Fitting a nanobody to a Rhizobiaceae PAS domain-containing protein

A tyrosine on a helix marks this site on the target, a PAS domain-containing protein from Rhizobiaceae. The site is largely hydrophobic, with some polar and charged residues. All structures and outcomes here are predicted from modelled complexes, and none is measured.

Target sequence: MSRSDEERRRLDALYGPALPAGGNGIQPHEMSVSPRSRQKLDQRSAVGLADYLAQLLDLSLSNLFPEIFHLLWIVDEDGDLWFSVQEVIDGSAATIGILPKAVQARPLNLQKLGHPTLIGDQRKLGRIGGELVFDPNDPEGSGRSFCLTNASGRYGLRPGQRMEHLQAVAGKFAENGLHFWLDFQTPRH

Starting nanobody, numbered sequentially like the target: QVQLVESGGGLVQAGGSLRLSCAASESISSIFQTGWFRQAPGPEREFVATIWNWGGATYYRNSVKGRFTISRDNAKNTVYLQMNNMKPEDTAVYYCAAITIELTGFIILYAYWGQGTQVTVSS

Co-folded model of the target and the binder:
Amino acid sequence: MSRSDEERRRLDALYGPALPAGGNGIQPHEMSVSPRSRQKLDQRSAVGLADYLAQLLDLSLSNLFPEIFHLLWIVDEDGDLWFSVQEVIDGSAATIGILPKAVQARPLNLQKLGHPTLIGDQRKLGRIGGELVFDPNDPEGSGRSFCLTNASGRYGLRPGQRMEHLQAVAGKFAENGLHFWLDFQTPRH
Amino acid sequence: QVQLVESGGGLVQAGGSLRLSCAASESISSIFQTGWFRQAPGPEREFVATIWNWGGATYYRNSVKGRFTISRDNAKNTVYLQMNNMKPEDTAVYYCAAITIELTGFIILYAYWGQGTQVTVSS
């Protein structure tokens, strides 16, 4: 057994297998356009994310904030975590803005740069994807204001996904100094 | 830098109407979100209404829903608050606020506030 097969099995145990996009599949623009805010999680990008989250807490716009904040994340085939905010385009190859969580893109003739755009290669294989949302109401009382979920129609909510997979993702954030409470969501039938 | 200038405040009788304007110094197409807040005599500023940059999605404080309407005119770089069927409890200084987003690097949010305009509703 090669070392690459051993690493693949290790990542499969941590995050689940790397699979194609589920749900409605991949839209044509998602094959060619990348979000401008797309970052791989590492020590440097974690500082930028932490600064952004601190700004969100400081703005005193909390009645608006739960409806604005929409961070996408995904773990790719190599076990790297990528994240971005929910960007939109108007048919061009360039981002024109950020879509609030409460606003639907379709009635506005905007296209979302969804989870598949976070994966750089054309196969668009992902292990697990979801969202980071503002929610200060952790039922465990952690005092953390942001919640990590596996809420992704293309890469989350899969039958084989388990809490320990989301916990491993939280571990990647924690290795970079970012601590979130977790809301693991099961597939709907 | 975005500058916001409110106008249209004043004295109105209960049941009357008033329209506030918030003129932005830059194109409102670059402004992510605009909203109205108000502060009565007392400690807290409260949310009144917001409008998103795209398509006019709006949200209102429950106590003003059905009476107040937020709108925008992109050609004039102006956001409006139409206040109908006004009540004495609507008396406050009304503030316009805007959030802009910079996508250099990851994300930077900037919040801007106007100077405020007094609205007084007499019995």

That tyrosine is target Tyr52, met by Phe106, Ile107 and Leu109 of the binder's CDR3 loop. CDR1 touches target Ile68 and Ile98, while CDR2 lies along the target loop from Gly97 to Val103. Every swap is in the binder, and each variant is compared with the reference, the best design so far.

Are Phe106Gln, Ile108Leu and Leu109Glu together harmful or helpful to the complex?

Prediction: Very harmful, so the start remains the reference. The variant cannot be placed reliably on the target. Two CDR3 side chains that covered hydrophobic target residues, including Leu56, Phe83 and Val85, become polar or charged. That plausibly explains the loss, though no swap is isolated.

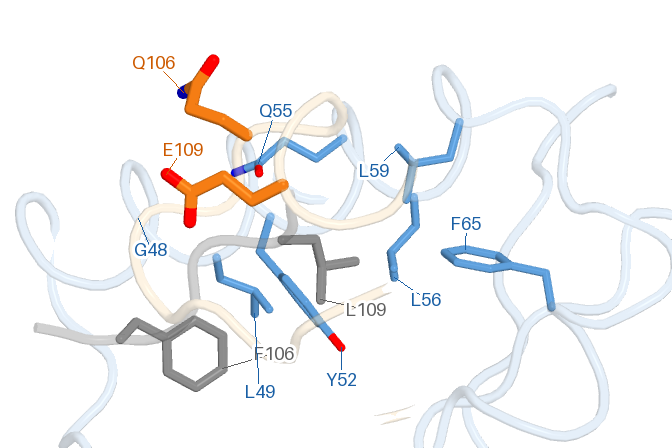
Phe106Gln and Leu109Glu laid onto the earlier pose, with old side chains gray, new ones orange and target residues, including Tyr52 and Leu56, blue. Only one of the repeated predictions is pictured each time, with dashes for its possible hydrogen bonds; some don't hold up in repeat predictions, and the text doesn't count them.

Does Phe106Gly improve, impair or maintain binding?

Prediction: Likely improves, and this becomes the reference. The CDR3 phenylalanine lay against target Tyr52, Leu71, Phe83 and their neighbours, whereas glycine only grazes Ser37 and Gln39. The pose shifts: binder Glu102 gains a salt bridge to target Arg36, and binder Trp52 a hydrogen bond to the target Ile98 backbone. Removing the ring may let the nanobody settle more comfortably.

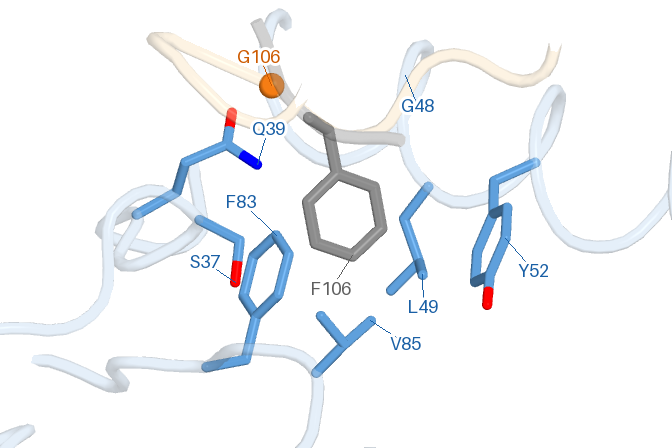
Phe106Gly beside target Ser37, Gln39, Tyr52 and Phe83.

If we make Phe32Leu and Leu109Ser, do we lose affinity?

Prediction: Yes, it falls sharply, and both are dropped. In CDR1, Leu32 keeps target Ile98 and adds Tyr52. In CDR3, Ser109 adds a hydrogen bond to target Gln55 but loses Leu56. That bond may be poor compensation for hydrophobic cover, although either swap could be responsible.

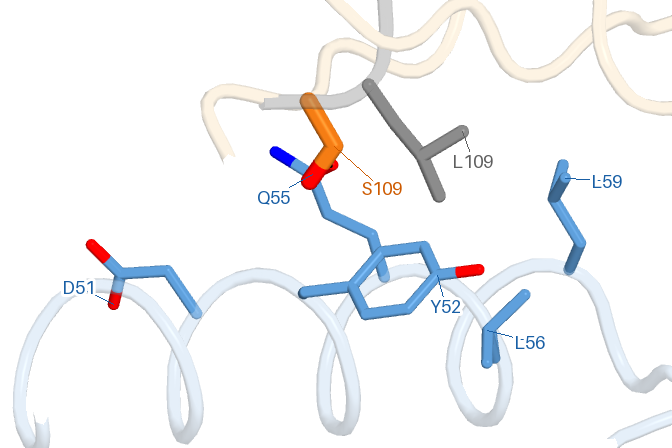
Leu109Ser beside target Tyr52, Gln55 and Leu56.

Is pairing Phe32Thr with Ile108Val harmful or helpful?

Prediction: Neither; roughly neutral, so the reference stands. Binder Thr32 only brushes target Ile98, where the ring had packed, and CDR3 position 108 loses its faint touch on target Gln55. The recently gained salt bridge and hydrogen bond also disappear, suggesting that neither is essential.

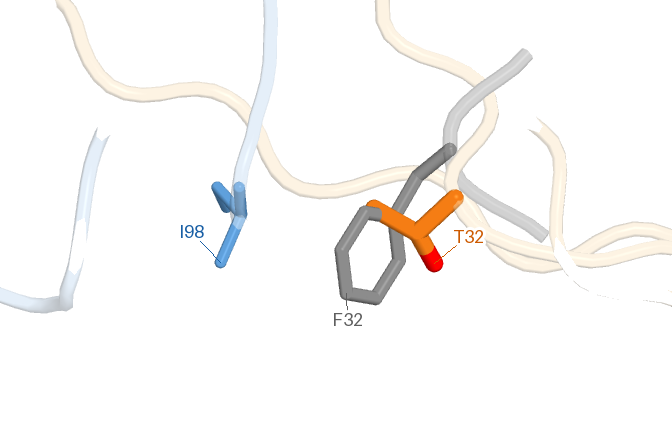
Phe32Thr beside target Ile98.

Would you estimate that Trp54Ile improves, impairs or maintains binding?

Prediction: Likely improves, and the swap is carried forward. This CDR2 position gives up a hydrogen bond to the target Ile96 backbone, still rests on Ile96 and Gly97, and adds Val88. A compact, branched hydrophobic side chain seems to fit these target loops better than a broad ring.

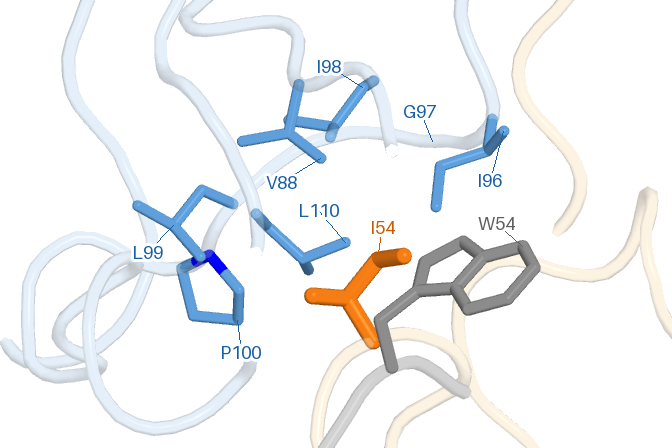
Trp54Ile beside target Val88, Ile96 and Gly97.

If we make Trp52Leu and Thr104Asp, do we lose affinity?

Prediction: No, we gain it, and both enter the reference. In CDR2, Leu52 meets target Ile68 and Pro100 as tryptophan did. In CDR3, Asp104 turns a hydrogen bond with target Arg36 into a salt bridge. Charge pairing is an attractive explanation, but the smaller side chain at binder position 52 may also contribute.

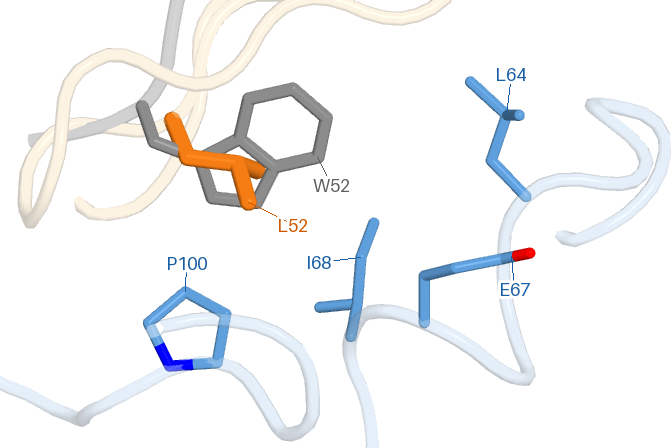
Trp52Leu beside target Ile68 and Pro100.

Are Gln33Leu and Ile101Leu harmful or helpful as a pair?

Prediction: Roughly neutral, and neither is kept. CDR1 position 33 stays at the margin, now skimming target Leu61 as well as Ile68. In CDR3, Leu101 retains target Ile98 and adds Tyr52, without evident benefit.

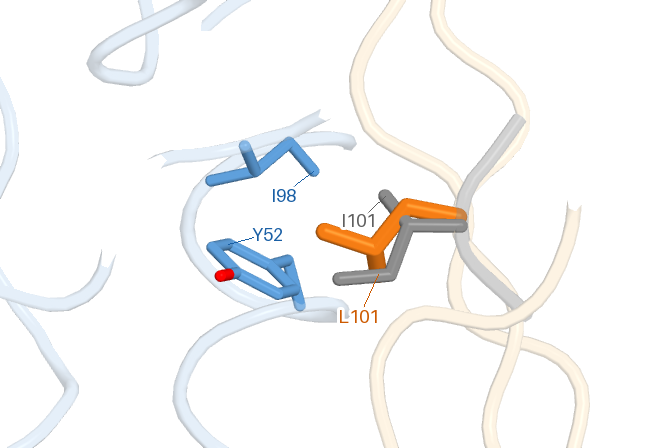
Ile101Leu beside target Tyr52 and Ile98.

Should Asn53Val improve, impair or maintain binding?

Prediction: Likely impairs, so asparagine stays. Neither side chain at this CDR2 position has a lasting contact with the target, so contacts do not explain the result. An effect on loop shape is one possibility.

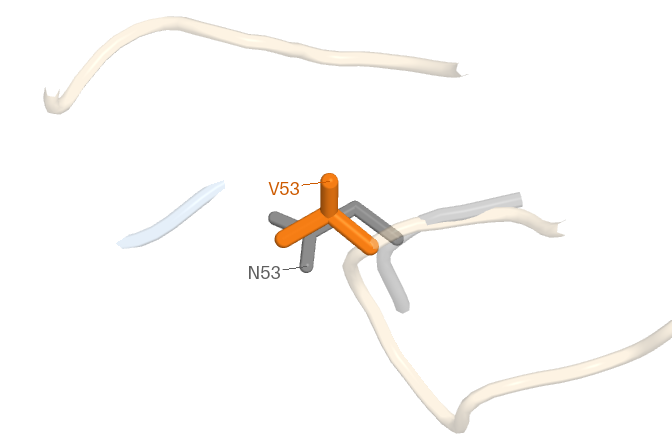
Asn53Val, with no target residue near enough to draw.

Does making Leu52Phe cost us affinity?

Prediction: No, affinity is about the same, and the reference keeps leucine. Both side chains sit against target Ile68 and Pro100, while nearby binder Ile54 trades target Leu110 for Val88 and Ile96. This spot appears to accept hydrophobic groups of different shapes.

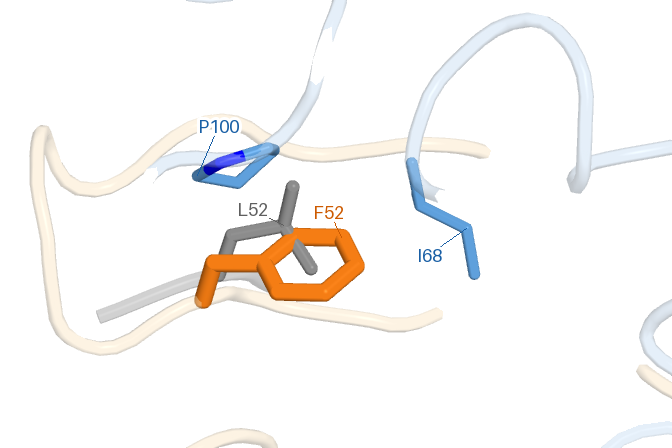
Leu52Phe beside target Ile68 and Pro100.

Do Tyr59Leu and Ile107Thr harm or help the complex?

Prediction: They harm it greatly and are discarded. In CDR2, Tyr59 lay on target Leu64 and Glu67, whereas leucine scarcely reaches Asn63. In CDR3, Thr107 keeps target Tyr52 but loses Ser37, Phe83 and Val85, and the pose shifts. Lost packing at either position could account for the damage.

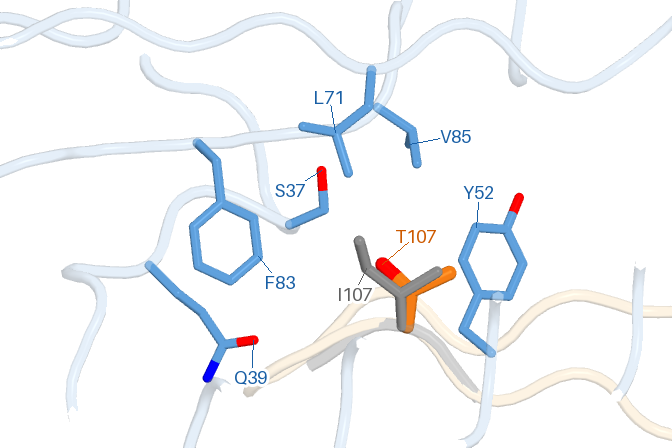
Ile107Thr beside target Ser37, Tyr52, Phe83 and Val85.

Do Ser29Asp, Gln33Leu and Asn53Val together improve, impair or maintain binding?

Prediction: They likely maintain it, leaving the reference unchanged. Binder positions 29 and 53 form no stable target contact before or after, and Leu33 lightly touches target Leu61 and Ile68. Since Asn53Val alone is unfavorable, the CDR1 swaps may offset it, perhaps through a new contact between binder Phe32 and target Pro100.

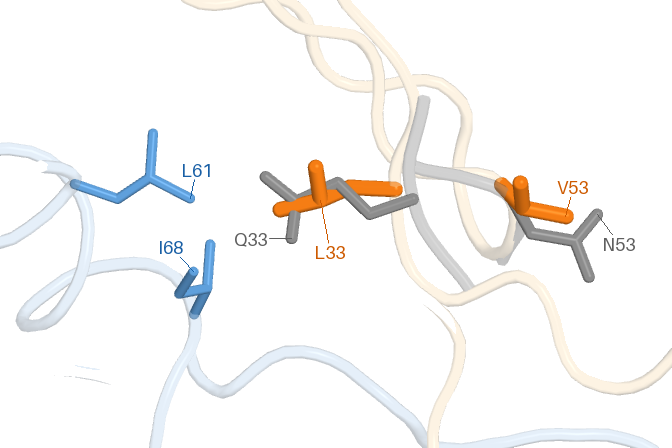
Gln33Leu and Asn53Val, shown with target Leu61 and Ile68.

If we make Leu52Ile, Gly56Ser and Ala57Pro, do we lose affinity?

Prediction: No, we gain it, and all three CDR2 swaps join the reference. Ile52 preserves the contacts with target Ile68 and Pro100, and position 56 still has no regular partner. Pro57 rests on target Val103, which alanine hardly reached. Proline may add packing and stiffen the loop, but its share cannot be separated from the others.

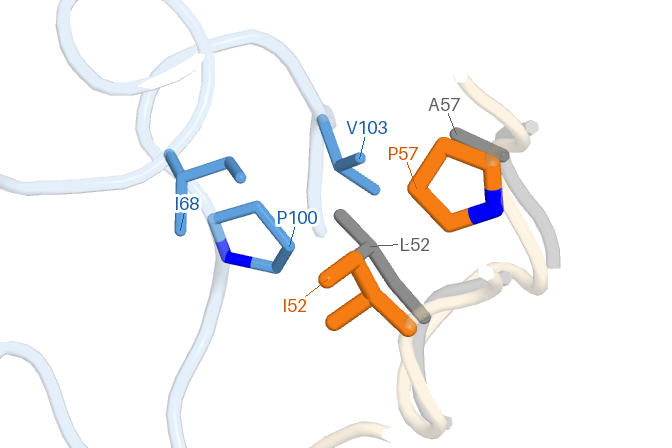
Leu52Ile and Ala57Pro beside target Ile68, Pro100 and Val103.

Is combining Pro57Glu with Tyr59Asn harmful or helpful?

Prediction: Strongly harmful, so the reference holds. Binder Glu57 keeps only a glancing contact with target Val103, and Asn59 loses the tyrosine's packing on target Glu67 and Ile68. These polar replacements probably leave hydrophobic surface poorly covered.

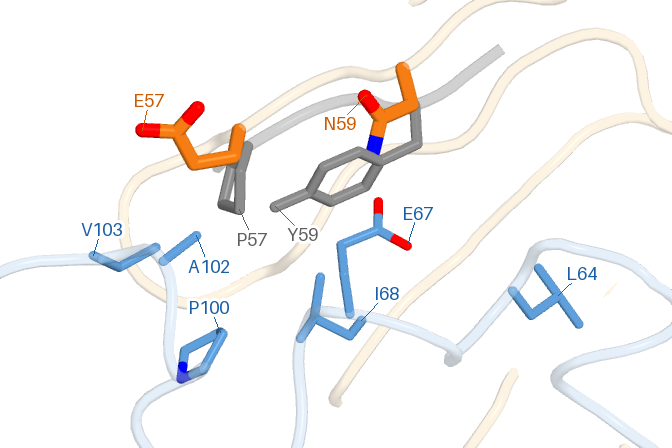
Pro57Glu and Tyr59Asn near target Glu67, Ile68 and Val103.

Would Gly106Tyr with Leu109Tyr improve, impair or maintain binding?

Prediction: Likely impairs it severely, and neither is adopted. Binder Tyr106 packs against and hydrogen-bonds to target Arg44, while Tyr109 keeps the leucine's partners on the target helix. However, binder Ile101 loses target Tyr52 and binder Ile107 loses target Phe83. Extra bulk at either position may push these CDR3 neighbours out of place.

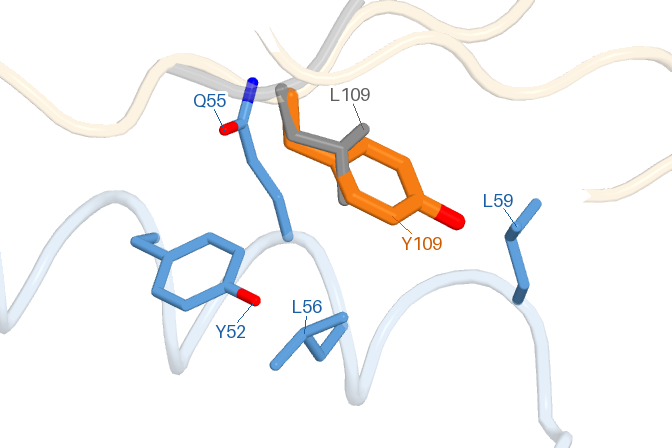
Leu109Tyr beside target Tyr52, Gln55, Leu56 and Leu59.

If we make Ile54Thr, do we lose affinity?

Prediction: Yes, affinity falls, so isoleucine stays. It spans target Gly97 through Pro100, whereas threonine covers only Ile98 and Leu99 and hydrogen-bonds to the Ile98 backbone. As with tryptophan here, a hydrogen bond seems worth less than well-fitted aliphatic packing.

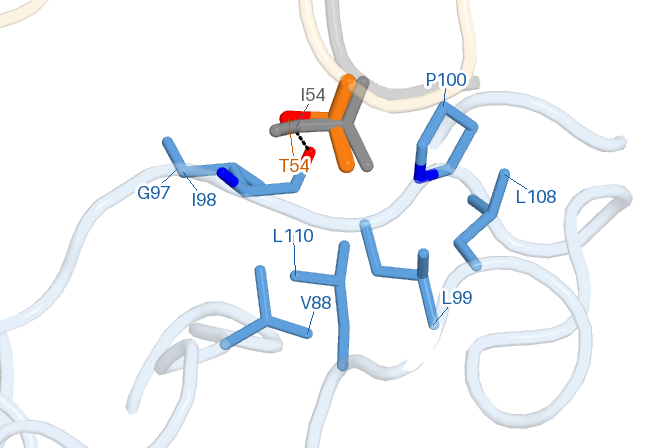
Ile54Thr beside target Gly97, Ile98, Leu99 and Pro100.

The best design overall carries Trp52Ile, Trp54Ile, Gly56Ser, Ala57Pro, Thr104Asp and Phe106Gly. It is predicted to bind far better than the start, with a confidently modelled interface.

Final sequence: QVQLVESGGGLVQAGGSLRLSCAASESISSIFQTGWFRQAPGPEREFVATIINIGSPTYYRNSVKGRFTISRDNAKNTVYLQMNNMKPEDTAVYYCAAITIELDGGIILYAYWGQGTQVTVSS

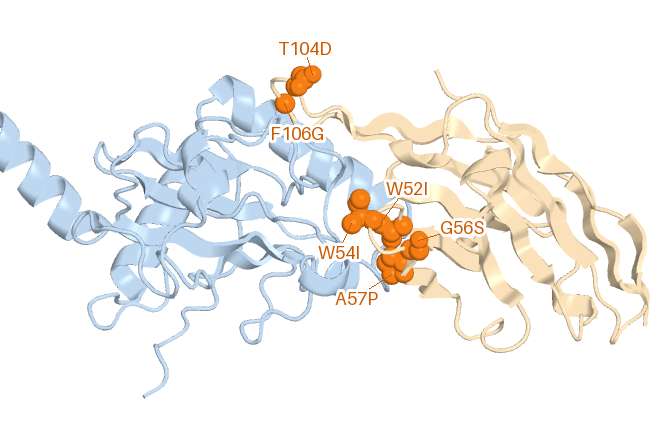
The whole final complex, with the target pale blue, the binder pale orange and side chains that differ from the start as orange spheres.

For this target, the predictions favor closely fitted hydrophobic side chains in CDR2 and CDR3. In CDR3, Ile107 covers target Tyr52, Phe83 and Val85, and Leu109 lies along the target helix from Tyr52 to Leu59, supported by binder Ile99, Ile101 and Leu103. Glycine is preferred to phenylalanine at binder position 106. Acidic Asp104 complements target Arg36, though its benefit is seen only alongside another swap.

In CDR2, the predictions favor isoleucine at position 54 against target Gly97 through Pro100, and a hydrophobic residue at position 52, with some freedom of shape, against target Ile68 and Pro100. Binder Pro57 and Tyr59 extend this surface to target Val103 and Glu67.

The predictions argue against threonine at binder position 54 and against valine alone at 53. On the less direct evidence of combined swaps, they also discourage polar replacements at 57, 107 and 109, losing the ring at 59, and tyrosines at both 106 and 109. An added hydrogen bond appears to be a poor trade when it costs hydrophobic fit.